Client: Here is the target, a cupredoxin domain-containing protein from Rhabdothermincola: MASLVLVGVSCSSEEGRERGSGTSSSVEAGADGVQQIEVTISDAGCEPQTIVANEGPARFTVHNDGSSAVTEFEVLDGGRIIGEVENVFPGVEKAFSLTLQPGTFVTYCPNGDVERGTLEVVSGAG

And the starting 90-residue minibinder: QERRVTLDEIRRLIQEIQDLLAAAAAALARAAGEDDDEYAEDLKGKQQQFRDMVAALREAIRQRDSRKIRKYYRILERMRRRLRRLLRRR

The two are predicted to dock like this:
């Protein structure tokens, strides 16, 4: 005698990870409230090409992943350098800090295949 | 008409950078009792970058790749500016 065993497994899928009220909207911040922004130099230029950050203190850590041609990273406001590191040779990591103001800034890695990107700084909650 | 980079311009730029690197090395040697680790590391890195970029430029010349020749020539021009700045700080 064959017995039919029907095992119903209910897939409650829609417990999708939903965010509750009071969520944080900030870009990643370090333990001291200083945003940590990582930038990688290569022959292609600097990645990420688009950085979104909140206004306030930030630390840019720039690492060179093997480019002899691209050795600088700059943040420009209307063509004016407001922060930079130089002599970031292959395998070197250097850092600099800015207190970011809301707006759109240019990231610039001279000699890269793509030299320019953007830094978008959004206002803090207010 | 596109401006071509001549072999004489390339040779002069390479010679100028060699001279600047030699001057930077001499300045470091004269300051031996006051060793600047960052200056020495920067100079070492620029020497290596110079060798790498000259090699890339020579390969571009062998391949007759005008776009790469202009690219590496401009990288060397930027190196010359940075080396001149480095020497002024010493």
């Amino acid at each position: 005698m064959a017995s039919l065993v029907l095992v119903g497994v209910s897939c409650s899928s829609e417990e999708g990870r939903e965010r509750g009220s009071g969520t944080s909207s900030s870009v990643e911040a370090g333990a001291d409230g200083v945003q940590q922004i990582e930038v990688t130099i290569s022959d292609a230029g600097c990645e990420p090409q688009t950085i979104v950050a909140n206004e306030g203190p930030a630390r840019f850590t720039v690492h060179n992943d093997g480019s002899s041609a691209v050795t600088e990273f700059e943040v420009l406001d209307g063509g004016r350098i407001i922060g930079e590191v130089e002599n970031v040779f292959p395998g070197v990591e250097k850092a600099f800090s800015l207190t970011l103001q809301p707006g759109t800034f240019v990231t610039y890695c001279p000699n890269g295949d793509v030299e320019r990107g953007t830094l978008e700084v959004v206002s803090g909650a207010g | 008409q596109e401006r071509r980079v001549t072999l004489d311009e390339i040779r002069r730029l390479i010679q100028e950078i060699q001279d600047l690197l030699a001057a930077a090395a001499a300045a470091l040697a004269r300051a031996a009792g006051e060793d600047d680790d960052e200056y020495a590391e920067d100079l070492k890195g620029k020497q290596q970058q110079f060798r790498d970029m000259v090699a890339a430029l020579r390969e571009a010349i062998r391949q007759r790749d005008s776009r790469k020749i202009r690219k590496y020539y401009r990288i060397l021009e930027r190196m010359r500016r940075r080396l001149r700045r480095l020497l002024r700080r010493r």

Where do they meet?

Consultant: Binder helix 2 lies against the target's Ser68, Ala69, Asn87 and Phe89, all in loops, and reaches its Lys94. Helix 3 faces the target's acidic Glu72, Glu74 and Glu86, plus Pro110 and Asn111. All structures and binding effects here are a model's plausible guesses, not measurements. Each mutant is compared with the template, the best binder so far.

Client: The first mutant changes Glu41 to Arg and Gln49 to Phe in helix 2, and Arg78 to Ile in helix 3. What happens?

Consultant: Glu41 grazes target Phe89, Gln49 rests on that ring and hydrogen-bonds to the backbone of target Ser68, and Arg78 pairs with target Glu72 and Glu74. Predicted binding is much weaker, with no reliable placement. Hydrophobic replacements cannot make those polar bonds, a likely cost.

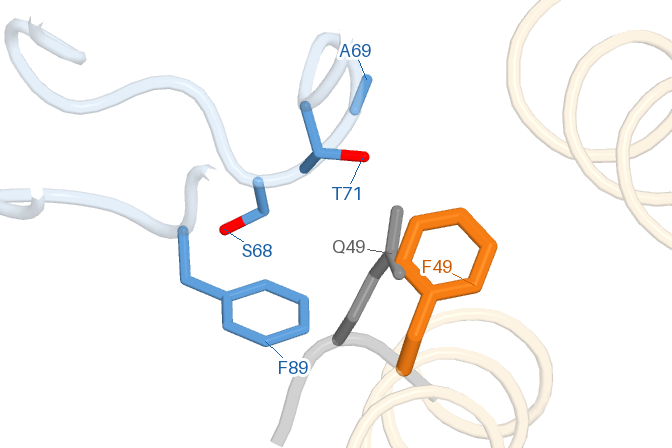
Gln49 to Phe, with the old side chain gray, the new one orange, and target Ser68, Ala69, Thr71 and Phe89 blue. Here and below, any dashes link polar atoms that lie close in one sampled model; the text follows the consensus of the predictions, so the two can differ.

Client: What about Glu38 to Arg, Met53 to Phe and Arg85 to Thr?

Consultant: Glu38 has no lasting partner, Met53 sits against target Ser68 and Ala69, and Arg85 pairs with target Glu86. This comes out far behind in the prediction, its pose uncertain. A rigid ring at 53 may crowd the loop.

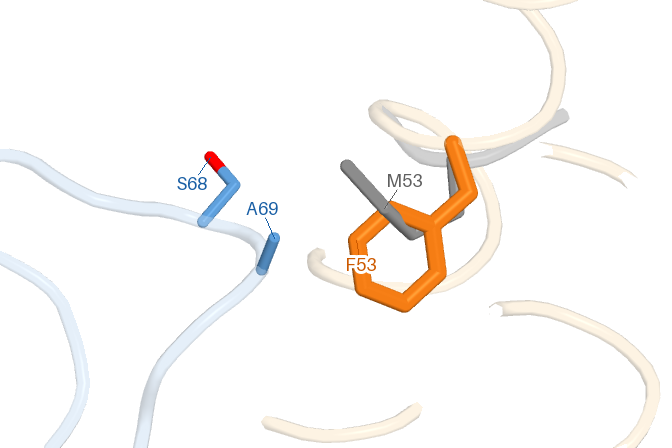
Met53 to Phe beside target Ser68 and Ala69.

Client: And Gln49 to Asn, Asp52 to Phe and Lys71 to His?

Consultant: Gln49 and Asp52 both hydrogen-bond to target Ser68, while Lys71 brushes target Asn111 and Asp113. Predicted affinity decreases sharply, and docking is unreliable. Asn may fall short and Phe's ring cannot replace Asp's bond, threatening both links to Ser68.

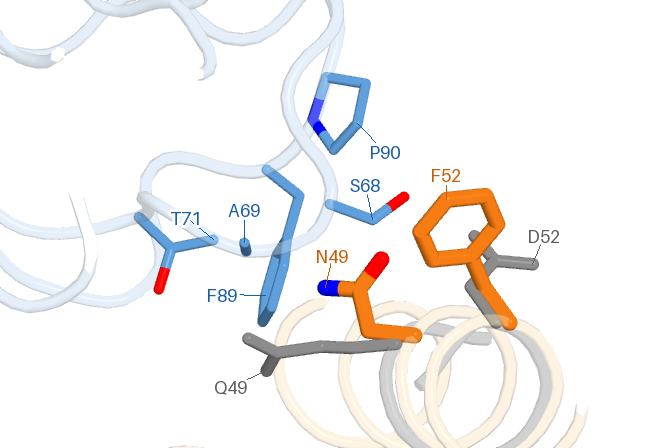
Gln49 to Asn and Asp52 to Phe, overlaid on the template's pose, near target Ser68 and Phe89.

Client: How do Asp42 to Glu, Arg78 to Lys and Arg85 to Ile fare?

Consultant: Asp42 hydrogen-bonds to target Asn87 and forms a salt bridge with Lys94; the arginines engage the target's glutamates. Predicted binding is about unchanged, so the template stays. Glu42 keeps Asn87 and Lys78 keeps Glu72, but Ile85 has no partner and the bridges to Lys94 and Glu74 go. A new hydrogen bond from binder Lys71 to target Asn111's backbone may compensate.

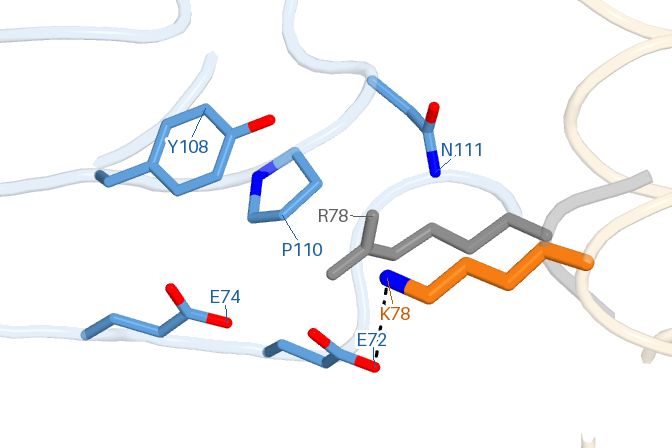
Arg78 to Lys near target Glu72, Glu74 and Pro110.

Client: Suppose Asp42 to Glu comes with Arg78 to Leu and Arg82 to Tyr?

Consultant: Asp42 holds target Asn87 and Lys94, both arginines reach target Glu72 and Glu74, and Arg82 also reaches Glu86. By the model, this mutant is far less likely to bind, and no clear pose emerges. Since Glu42 is tolerated in the previous mutant, I suspect the lost positive charges.

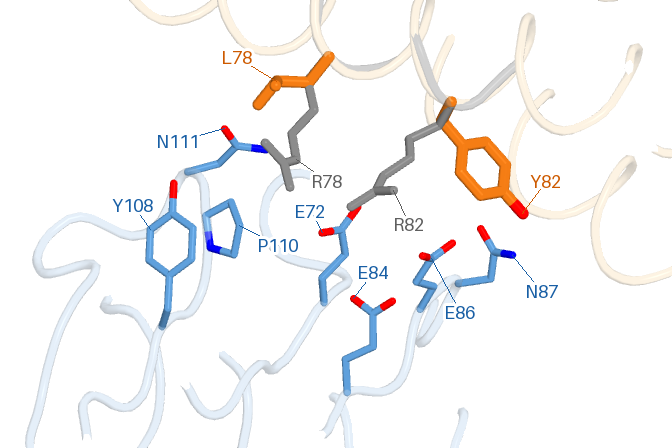
Arg78 to Leu and Arg82 to Tyr, overlaid on the template's pose, near target Glu72, Glu86 and Tyr108.

Client: What of Lys46 to Arg, Gln49 to Glu and Arg78 to Ser?

Consultant: Lys46 and Gln49 lean on target Phe89, bonding to target Asn87 and Ser68 respectively, and Arg78 bridges to the glutamates. The mutations are predicted to diminish binding greatly, leaving placement doubtful. A less positive face probably suits this acidic site poorly.

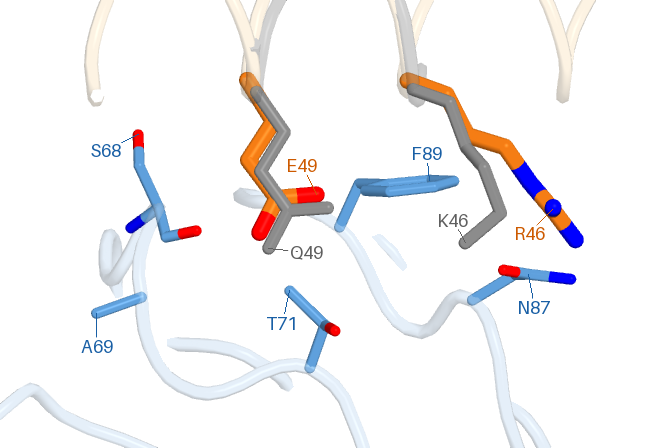
Gln49 to Glu and Lys46 to Arg, overlaid on the template's pose, near target Ser68, Asn87 and Phe89.

Client: And Asp52 to Ala, Ile75 to Thr and Arg85 to Glu?

Consultant: The originals contact target Ser68, Asn111 and Glu86, respectively. Predicted affinity decreases steeply. Ala52 and Glu85 lose their partners, and Thr75 only skims target Ala69 and Asn111. The binder shifts, gaining contacts through its Lys71 and Tyr72 but losing Asp42's salt bridge and Gln49's hydrogen bond. Repulsion between Glu85 and target Glu86 may contribute.

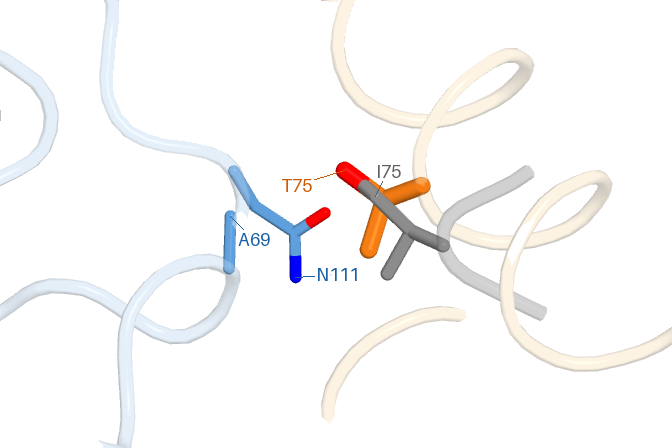
Ile75 to Thr beside target Ala69 and Asn111.

Client: How about Glu38 to Gly, Ile75 to Met and Arg82 to Val?

Consultant: Glu38 is unengaged, Ile75 meets target Asn111, and Arg82 pairs with the acidic patch. The mutant comes out far behind in the prediction, without a dependable pose. Val cannot form salt bridges, and both Gly and Val may weaken the helices.

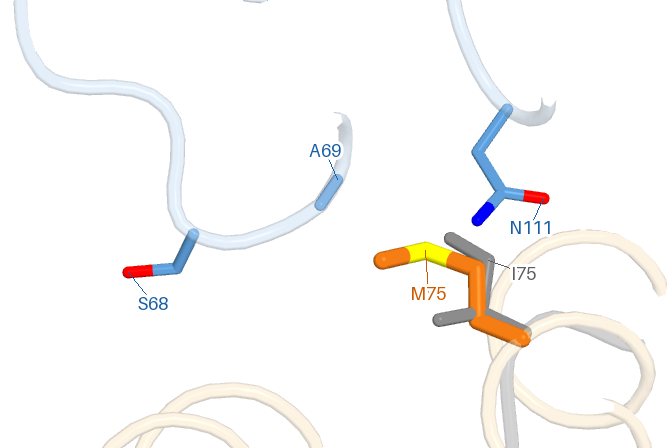
Ile75 to Met, overlaid on the template's pose, near target Ser68, Ala69 and Asn111.

Client: What do Glu38 to Lys, Gln49 to Arg and Arg78 to Tyr do?

Consultant: Glu38 lacks a partner, Gln49 holds target Ser68 and Phe89, and Arg78 lies along target Pro110 while reaching the glutamates. Predicted binding is far weaker, with the docking unresolved. Arg may be too long at 49, and Tyr lacks the charge at 78.

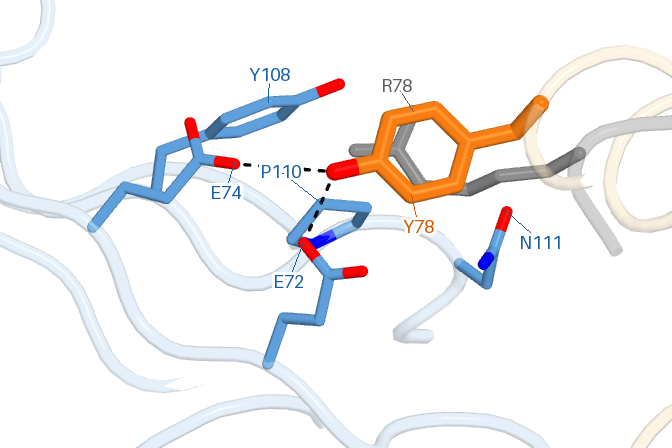
Arg78 to Tyr near target Glu72, Glu74, Tyr108 and Pro110.

Client: And Glu41 to Leu, Lys46 to Glu and Arg82 to Glu?

Consultant: Glu41 brushes target Phe89, Lys46 contacts that ring and target Asn87, and Arg82 bridges to the glutamates. The model makes binding much less likely and settles on no pose. The two charge reversals probably repel the acidic surface.

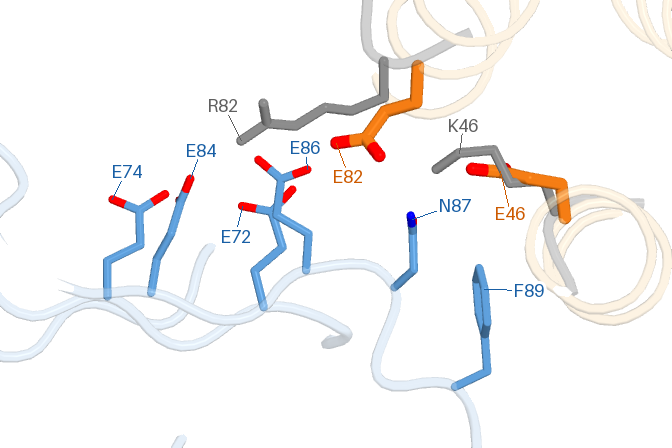
Arg82 to Glu and Lys46 to Glu near target Glu72, Glu86, Asn87 and Phe89.

Client: What about Glu38 to Leu, Asp42 to Gly and Gly45 to Ala, all in helix 2?

Consultant: Glu38 is free, Asp42 links to target Asn87 and Lys94, and Gly45 just reaches target Phe89. Predicted affinity decreases greatly, and the pose is unreliable. Losing Asp42's bonds could explain it, as could crowding from Ala45's methyl group.

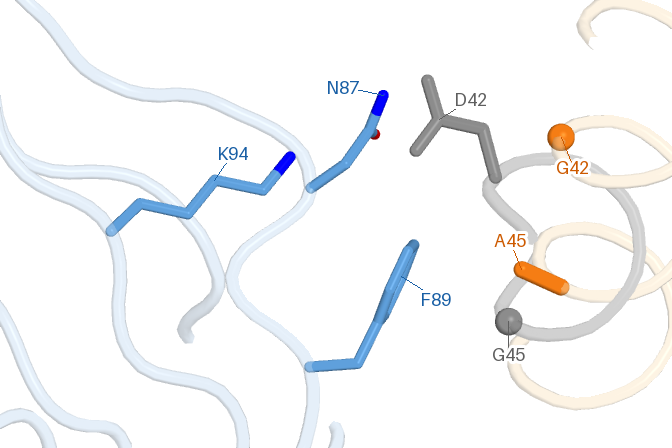
Asp42 to Gly and Gly45 to Ala near target Asn87, Phe89 and Lys94.

Client: And Asp42 to Ala, Lys46 to Arg and Met53 to Arg?

Consultant: Asp42 and Lys46 share target Asn87, while Met53 covers target Ser68 and Ala69. This is predicted to diminish binding severely. Ala42 and Arg46 make only glancing contact. Arg53 bonds to Ser68's backbone, but binder Gln49 and Asp52 lose their bonds there, and Arg85 loses target Glu86. The new bond apparently cannot replace that network.

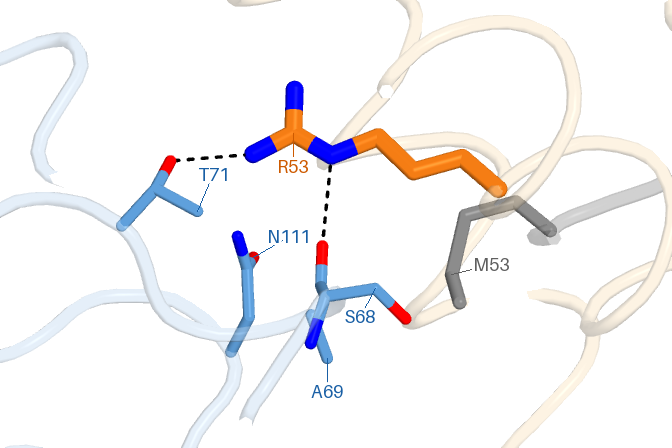
Met53 to Arg near target Ser68, Ala69, Thr71 and Asn111.

Client: How do Lys46 to Phe, Met53 to Ile and Arg85 to Lys fare?

Consultant: Lys46 touches target Asn87 and Phe89, Met53 the target's Ser68 loop, and Arg85 its Glu86. Predicted binding is stronger, and this becomes the template. Phe46 gives up a hydrogen bond but lies against Asn87 and Phe89, Ile53 keeps Ser68, and Lys85 keeps the salt bridge, though binder Arg82 loses target Glu74. Aromatic packing at 46 is a plausible reason, but no mutant isolates it.

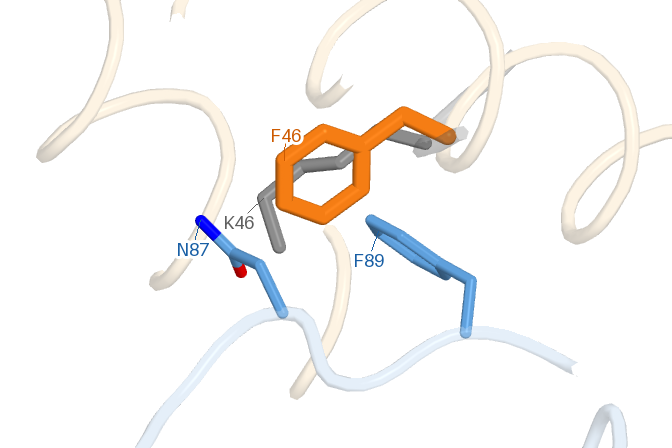
Lys46 to Phe beside target Asn87 and Phe89.

Client: What of Lys68 to Ala, Arg82 to Asn and Leu83 to Ile, in helix 3?

Consultant: Of these, only Arg82 steadily engages the target, through Glu72 and Glu86. Predicted affinity increases, so all three join the template. Asn82 hydrogen-bonds to Glu72, while Ala68 and Ile83 have no lasting contacts. Position 82 apparently can do without a charge, though the contacts don't explain the gain.

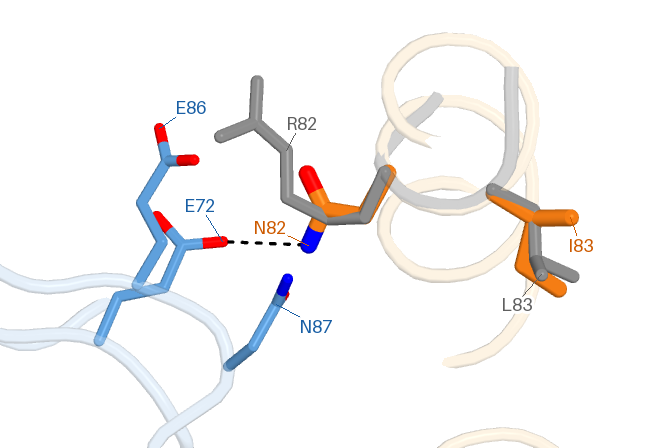
Arg82 to Asn and Leu83 to Ile near target Glu72, Glu86 and Asn87.

Client: And Asp42 to Glu, Ile75 to Phe and Arg78 to His?

Consultant: Asp42 still holds target Asn87 and Lys94, Ile75 fits against target Ala69 and Asn111, and Arg78 meets target Glu72 and Pro110. This comes out far behind in the prediction, with no trustworthy placement. Mostly neutral His probably loses the remaining salt bridge to Glu72, and Phe75 may be too bulky.

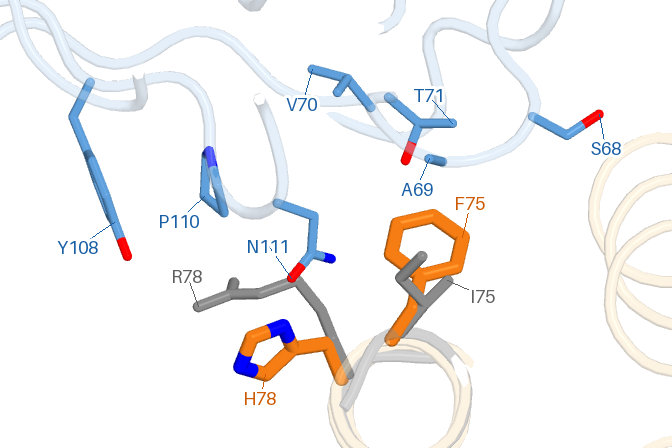
Ile75 to Phe and Arg78 to His, overlaid on the template's pose, near target Ala69, Pro110 and Asn111.

Client: What about Arg4 to Pro, Phe46 to Met and Asn82 to Arg?

Consultant: Arg4, in a loop, has no steady partner; Phe46 contacts target Asn87 and Phe89, and Asn82 bonds to target Glu72. Predicted binding is weaker. Met46 keeps only Phe89, while Arg82 regains bridges to Glu72 and Glu86. Extra salt bridges thus guarantee nothing, and the ring's fit may matter more.

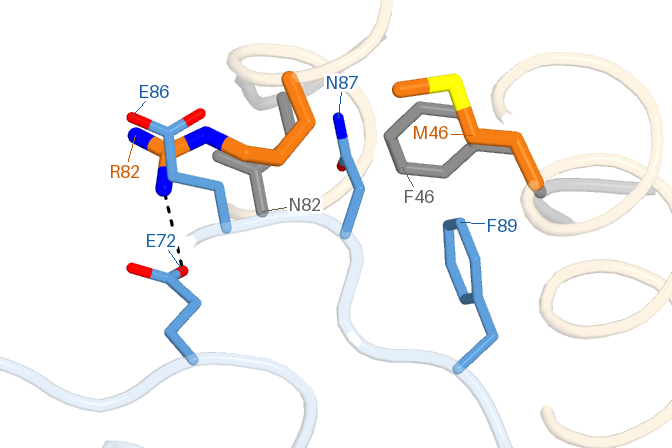
Asn82 to Arg and Phe46 to Met near target Glu72, Glu86, Asn87 and Phe89.

Client: And Asp42 to Trp, Gln49 to Tyr and Arg78 to Tyr?

Consultant: Asp42 bonds to target Asn87 and Lys94, Gln49 to target Ser68, and Arg78 to target Glu72. By the model, binding is far less likely, and no convincing pose appears. Large rings probably cannot reproduce those polar links.

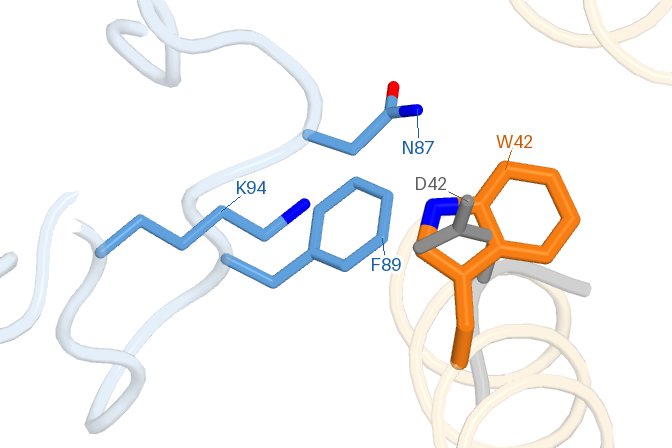
Asp42 to Trp near target Asn87, Phe89 and Lys94.

Client: Which design is best overall?

Consultant: The template carrying Phe46, Ile53, Ala68, Asn82, Ile83 and Lys85. It comes out ahead of the start in the prediction, with a confidently modelled interface: QERRVTLDEIRRLIQEIQDLLAAAAAALARAAGEDDDEYAEDLKGFQQQFRDIVAALREAIRQRDSRAIRKYYRILERMRRNIRKLLRRR

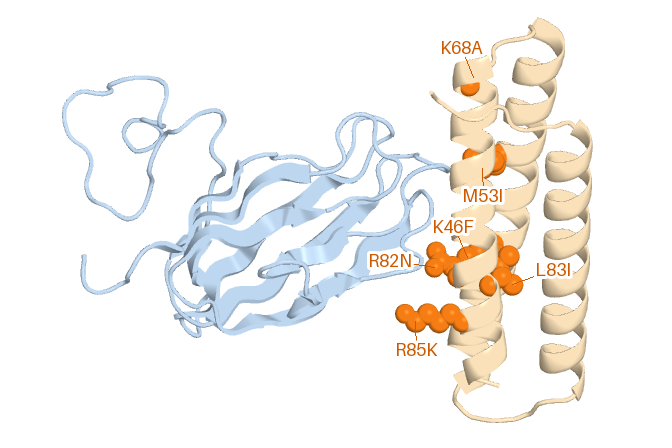
The final complex, with the target pale blue, the binder pale orange and side chains that differ from the start as orange spheres.

Client: So what does this target want from a binder?

Consultant: On helix 2, the predictions favor an acid at 42 for target Asn87 and Lys94, an aromatic ring at 46 against target Phe89, and Gln49 and Asp52 hydrogen-bonding to target Ser68, with a medium-sized hydrophobic residue at 53. On helix 3, they favor Ile75 against target Ala69 and Asn111, a positive charge at 78 and polar Asn82 for target Glu72, and Lys85 for target Glu86, although that last bridge seems dispensable.

They disfavor acids facing the target's glutamates, uncharged residues at 78, replacing Gln49, removing the acid at 42 or 52, and rings at 53 or 75. Because the mutations come in groups, each preference is an inference.